Nanobody variants against a Flavobacterium DUF1801 domain-containing protein

The nanobody covered a patch of strands and loops on this Flavobacterium DUF1801 domain-containing protein, combining an exposed tryptophan, nonpolar side chains and several lysines and arginines. All structures and outcomes here were computed, and experiments might disagree.

Target: MDTETASFFEKLSHPLQAGILHLRDGIKNSFPSLRENIKWNAPNYQYKDIDFLTFNLAKPKEIRLVLHRGAKVKEALTDNLIDDQSGLLQWAAKDRAILTFSSMDEITAQEQNLKAIIQKWMDRL

Starting nanobody: QVQLQESGGGVVGPGGSLRLACAFSGRGASSLIMAWFRQTPGEERDFVAAISSTGRDISYGDFVEGRFTITRDNAKNTVNLQMNFLKPEDTADYYCAAIIQGYPGDGDNYWGQGTQVTVSS

Folding the sequences together gives this model.
């Protein structure tokens, strides 16, 4: 874990920080191959050097996870990148989707769906 | 409280260049992501470019196609947008924005008042 990432979490002050740490631990435990760093002032995850999952913690009443394909040139898509039967994803583009959690109860209720979504997204990178 | 002031807009012919500047100030401003958005009347704001607080990470909207360059000078508290090969469809109000965190184009921004760019056909 690099110094910038350690400093971010040491200084984390957010009303939902228990939920944030729970999500972080779940991601790291379920996907040990991911590299964690800080990008765009937020925790960010790379698979095979491709940025694809970034937190947005700017709002105190929610935790947002943004799935994307980074800033590199990408081929056009005809459909959303993955098929999500859970209904958790709010699509902003065919290769950009947002998950939002407002409580620990929501996080624990959706934890297996989140892991399935992350795995499906990684398979398409 | 973050303060943003844009400048450098104007009228230019197709293929021309303009350089926009945004002066930023306020507590914690050097830690903010800086960005440019643009807007035509009756439309939503389009993401143009963003640069991280250190300058390490940069992102551009797809329509930029290599024509614009965002740069940042934390010693002078300015962010600049160099716009080359301008087209009539680049005509818009250009807004400087400051972002606390998040993937570029996502989330809430602090906004400047805007500067008009007109590309005459």

Numbering runs sequentially along each chain, without an antibody scheme. Each variant was built on and compared with the baseline, the best design up to that point.

Variant 1. With Y to H at position 103 and D to G at position 106, both in CDR3, the binder was predicted to track the baseline closely. Histidine kept tyrosine's packing on target V66 and H68, trading G70 and R96 for W40, T54 and N56. Glycine replaced aspartate's bonds to target N56 and R64 with a backbone hydrogen bond to R64. Gains and losses may have cancelled, and the baseline stayed.

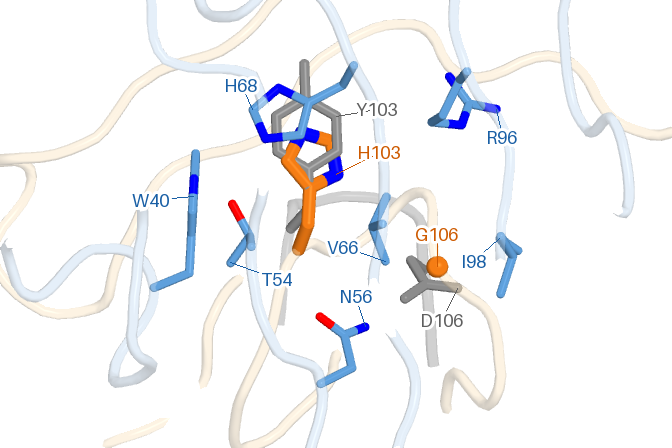
Y to H at 103 and D to G at 106 near target W40, N56 and H68, with old side chains gray, new ones orange and target residues blue. These views use one predicted model apiece and draw its polar contacts as dashes; the text counts only contacts that most of the models share.

Variant 2. R to K at position 56, in CDR2, made an essentially unchanged partner for the target in the model, and was not kept. Arginine had formed a salt bridge with target E4 and a hydrogen bond to the I38 backbone. Lysine made no lasting contact, suggesting those links contributed little.

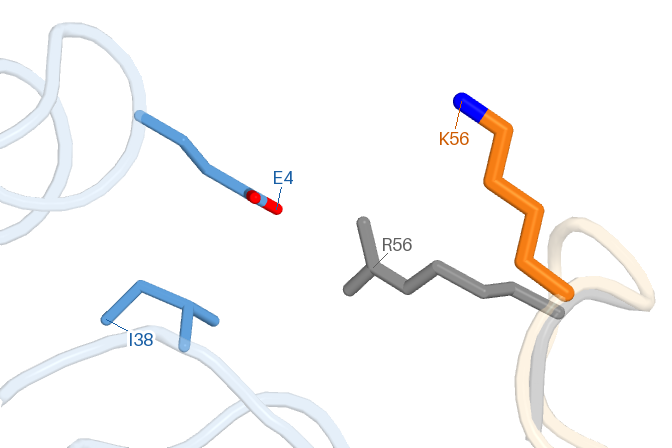
R to K at 56, with target E4 and I38.

Variant 3. With D to Y at position 108, in CDR3, the binder was predicted to bind far less tightly. Aspartate had paired with target K59, whereas uncharged tyrosine found no stable partner. Binder D57 also lost its salt bridge to target K39, but variant 1 had tolerated that, so the missing K59 pair seemed the likelier cause.

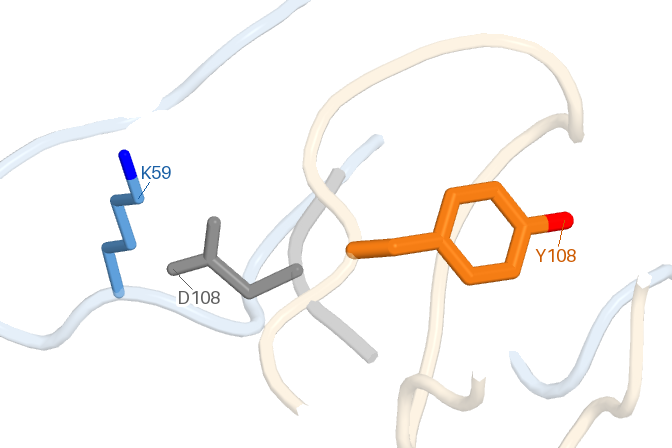
D to Y at 108, with target K59.

Variant 4. Combining I to P at position 51, R to K at position 56 and D to Y at position 108 greatly worsened predicted binding. The model could not place the binder reliably. Isoleucine had only grazed target W40, though proline may have distorted the start of CDR2. The edit at 108, costly alone, could have been enough.

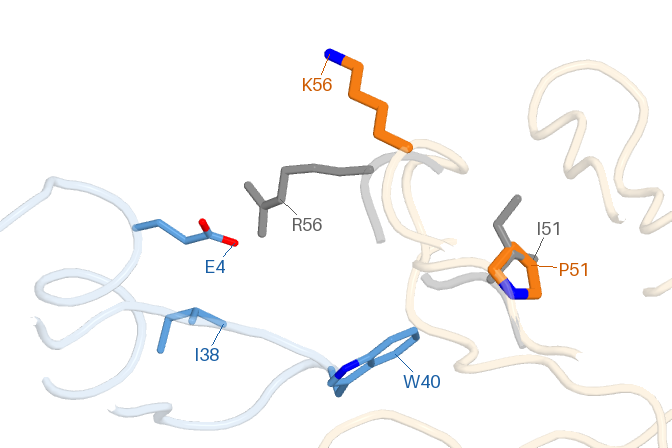
I to P at 51 and R to K at 56, overlaid on the baseline pose near target E4, I38 and W40.

Variant 5. G to Y at position 102, in CDR3, severely hindered modelled binding. Glycine had made a backbone-to-backbone hydrogen bond with target W40, and with tyrosine no dependable pose emerged. Such a close approach probably left no room for a ring.

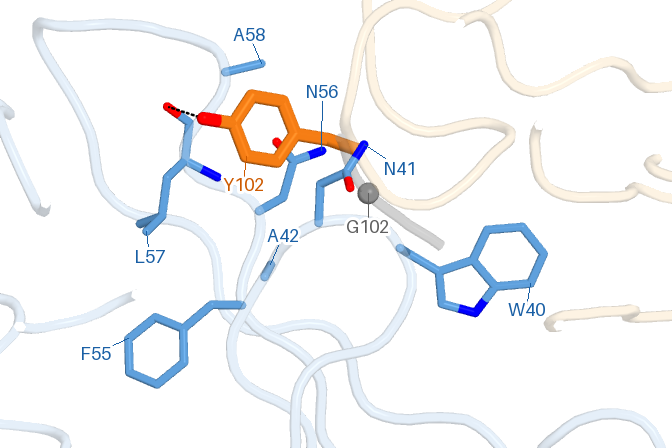
G to Y at 102, with target W40, N41 and N56.

Variant 6. Introducing Q to T at position 101 and D to L at position 106, both in CDR3, gave a steep decline in predicted binding. Glutamine had hydrogen-bonded to the backbone of target N41 and L57, and aspartate had engaged N56 and R64. The new pose was too uncertain to interpret, and neither edit could be blamed individually.

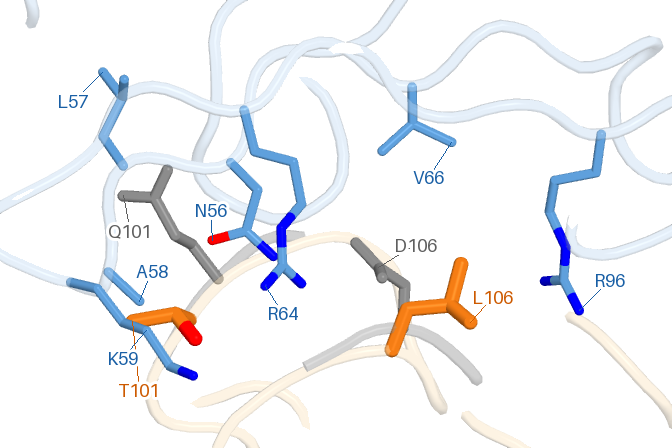
Q to T at 101 and D to L at 106, overlaid on the baseline pose near target N56, L57 and R64.

Variant 7. With G to E at position 105 included, the binder was expected to outbind the baseline. This CDR3 glycine had only brushed target R96, while glutamate lay against it and formed a salt bridge. Binder D106 also turned its charge from target R64 to R96. Better pairing with this arginine plausibly explained the gain, and the variant became the baseline.

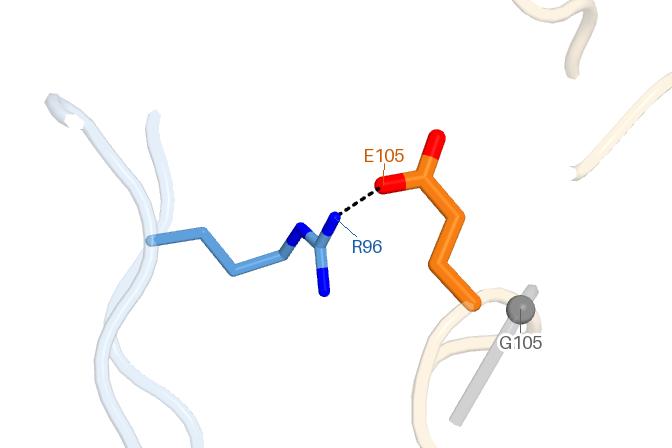
G to E at 105, with target R96.

Variant 8. D to L at position 106 with G to A at position 107 made a tighter predicted partner for the target. Leucine gave up aspartate's bonds to target R64 and R96 and rested on nonpolar A92 and I98. Alanine, like glycine, only skimmed target N56. Unlike in variant 6, binder E105 was present to pair with R96, perhaps freeing 106 for hydrophobic packing. Both edits were carried forward, their separate effects unknown.

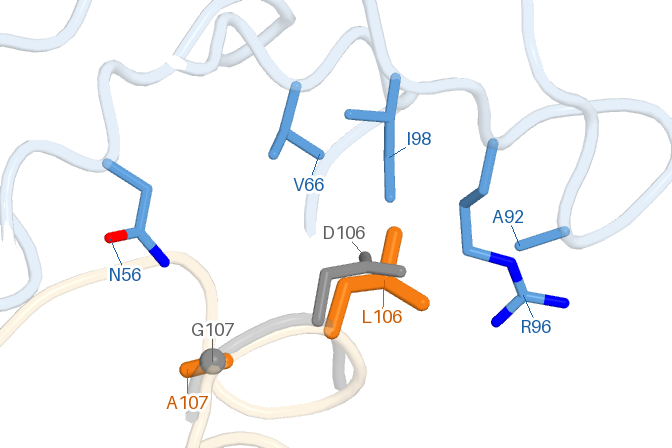
D to L at 106 and G to A at 107, with target N56, A92, R96 and I98.

Variant 9. With P to W at position 104, in CDR3, the binder appeared far weaker in the model. Proline had packed against target W40, and tryptophan additionally reached T54, V66, H68 and R96. However, binder L106 left target A92, and binder D108 lost salt bridges to K59 and R64. Extra bulk, or the loss of proline's rigidity, probably displaced the loop.

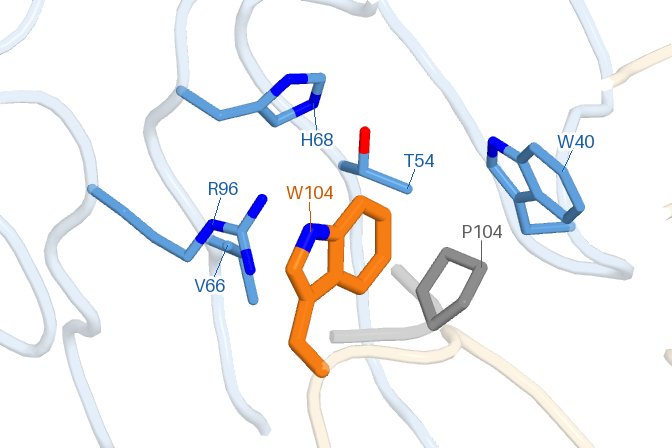
P to W at 104, with target W40, V66, H68 and R96.

Variant 10. A to Y at position 50, at the edge of CDR2, sharply worsened predicted binding. Tyrosine retained alanine's packing on target W40 and added a hydrogen bond, but binder S52 lost W40, while binder S31 and I33 lost target N41. The ring seemed to wedge its neighbours away.

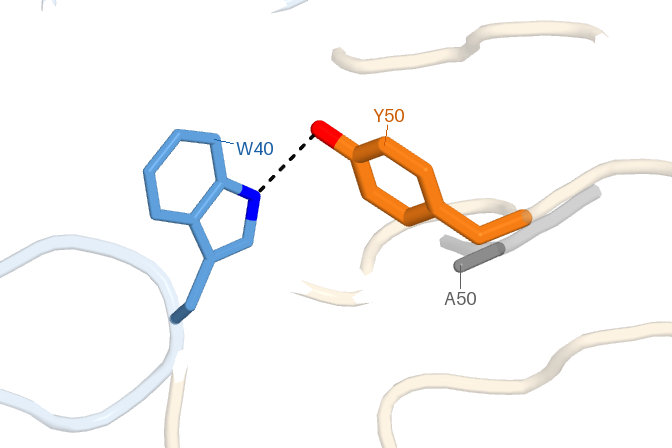
A to Y at 50, with target W40.

Variant 11. R to K at position 56, tried on the current baseline, was about neutral for modelled binding and was not kept. This time lysine preserved the salt bridge to target E4, losing only the I38 hydrogen bond. Similar outcomes with and without that bridge suggested it mattered little.

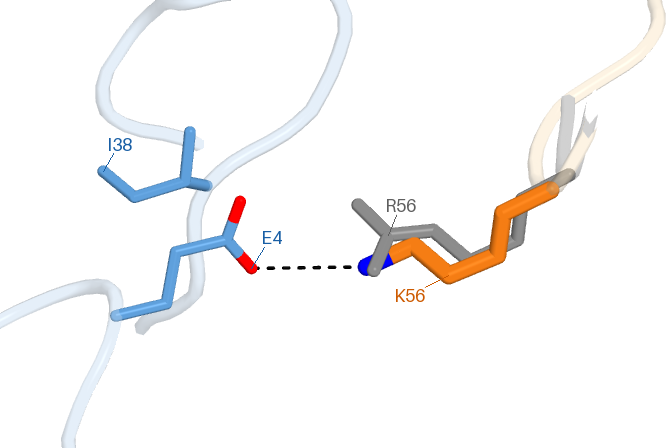
R to K at 56, with target E4 and I38.

Variant 12. Introducing Q to T at position 101, Y to F at position 103 and A to G at position 107 brought a large drop in predicted binding. The edits shortened the side chain against target N41 and L57, removed the hydroxyl from the ring against V66 and H68, and restored a flexible glycine. With no trustworthy pose, contacts could not explain the drop.

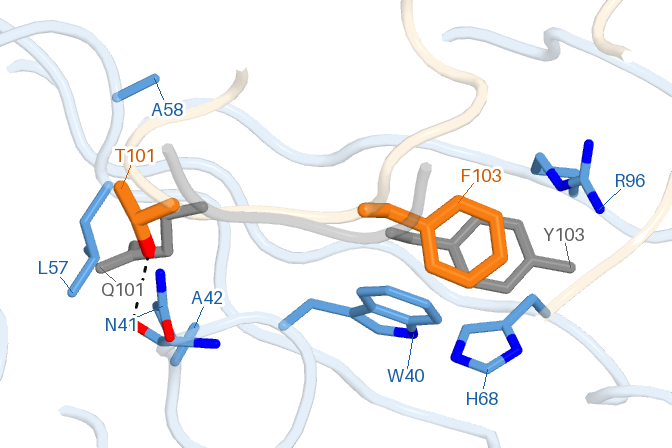
Q to T at 101 and Y to F at 103, with target N41, L57, H68 and R96.

Variant 13. With I to V at position 100, Q to T at position 101 and N to K at position 109, all in CDR3, the binder was predicted to outbind the baseline. Valine kept the backbone hydrogen bond to target N41. Threonine gave up target A42 and L57, hydrogen-bonded to the backbone of W40 and N41, and packed on N41 and A58. Neither residue at 109 held a contact. Since threonine also featured in variants 6 and 12, its effect probably depended on its surroundings. All three edits were kept, with no single one credited.

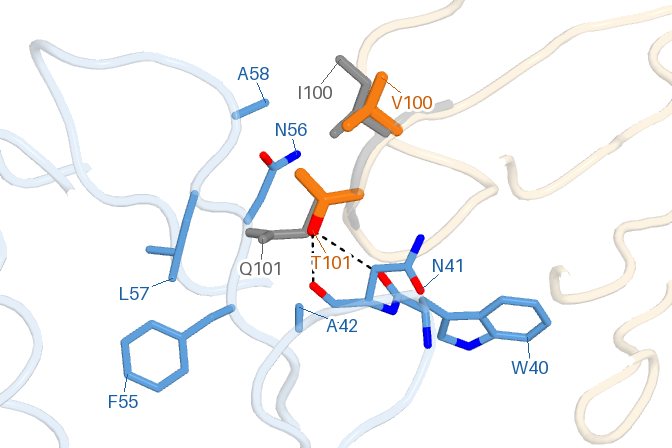
I to V at 100 and Q to T at 101, with target W40, N41, L57 and A58.

Variant 14. R to T at position 56 with S to W at position 59, both in CDR2, made a looser predicted partner for the target. Threonine lost target E4 and I38, while tryptophan extended serine's contact with W40 to G70 and A71. Variant 2 had tolerated those losses, so bulk at 59 was a plausible but unproven cause.

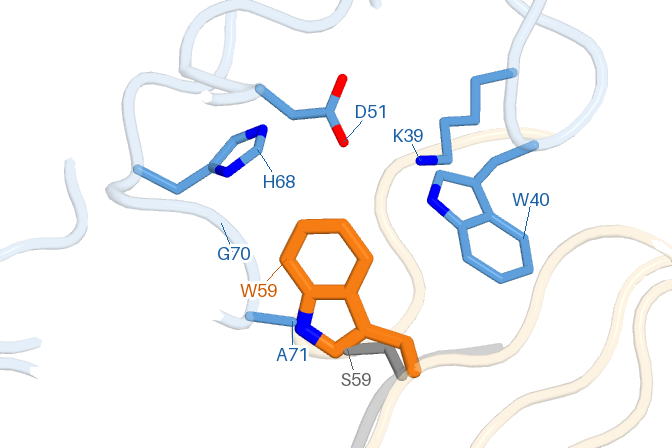
S to W at 59, with target W40, G70 and A71.

Variant 15. With G to L at position 102, the binder was predicted to bind far less tightly. As with tyrosine, the model found no convincing pose. The backbone bond to target W40 may have required glycine's small size or its unusual backbone angles.

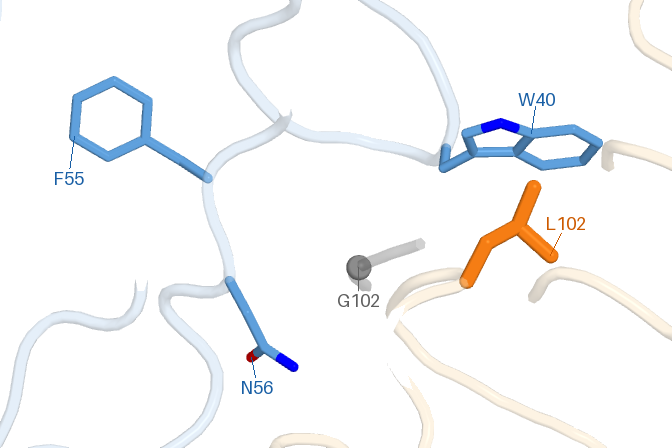
G to L at 102, overlaid on the baseline pose near target W40, F55 and N56.

Variant 16. Combining A to G at position 50, R to Y at position 56 and D to H at position 57, all in CDR2, greatly worsened computed binding. Glycine scarcely reached target W40, and tyrosine lost E4 and I38. Histidine still packed on target K39 and W40 but lacked aspartate's salt bridge to K39. These losses may have added up, though their shares were unresolved.

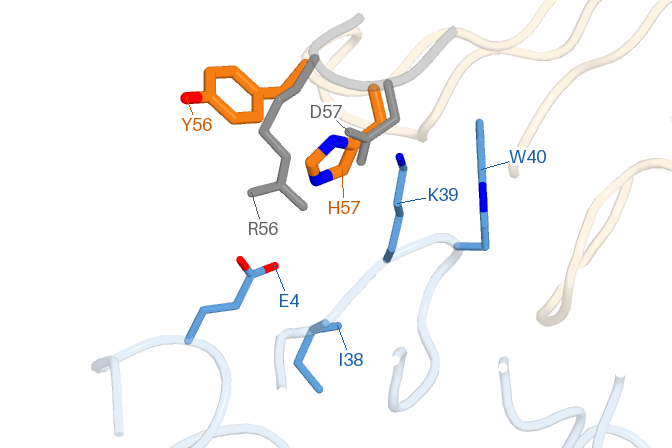
R to Y at 56 and D to H at 57, with target E4, I38, K39 and W40.

Variant 13 was the best design overall, with a confidently modelled interface and far better predicted binding than the start. It carried V100, T101, E105, L106, A107 and K109.

Final nanobody: QVQLQESGGGVVGPGGSLRLACAFSGRGASSLIMAWFRQTPGEERDFVAAISSTGRDISYGDFVEGRFTITRDNAKNTVNLQMNFLKPEDTADYYCAAIVTGYPELADKYWGQGTQVTVSS

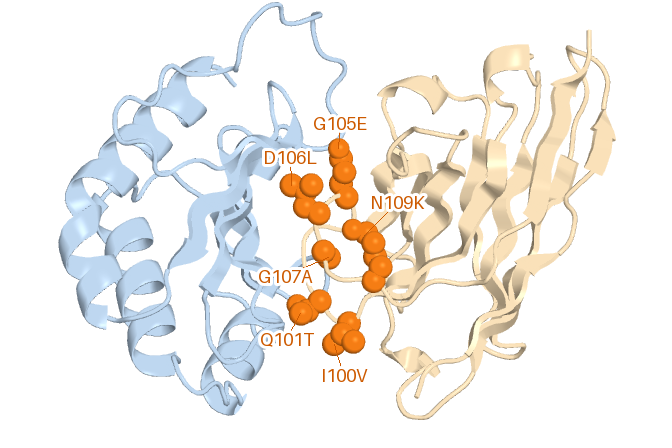
The final complex, with the target pale blue, the binder pale orange and side chains that differ from the start as orange spheres.

The predictions favored a close fit around target W40 and N41, with binder G102 bonding through its backbone and compact A50 and P104 lying against the tryptophan. They favored acidic side chains at binder 105 and 108, facing target R96 and K59, and retained D57 against K39 and an aromatic ring at 103 against V66 and H68. Leucine at 106, on target A92 and I98, and threonine at 101 were favored only in particular combinations, while 56 accepted arginine or lysine. The edits to avoid, on these predictions, were removing the acid at 108 and adding bulk at 50, 102, 104 and possibly 59, even where a larger side chain made new contacts.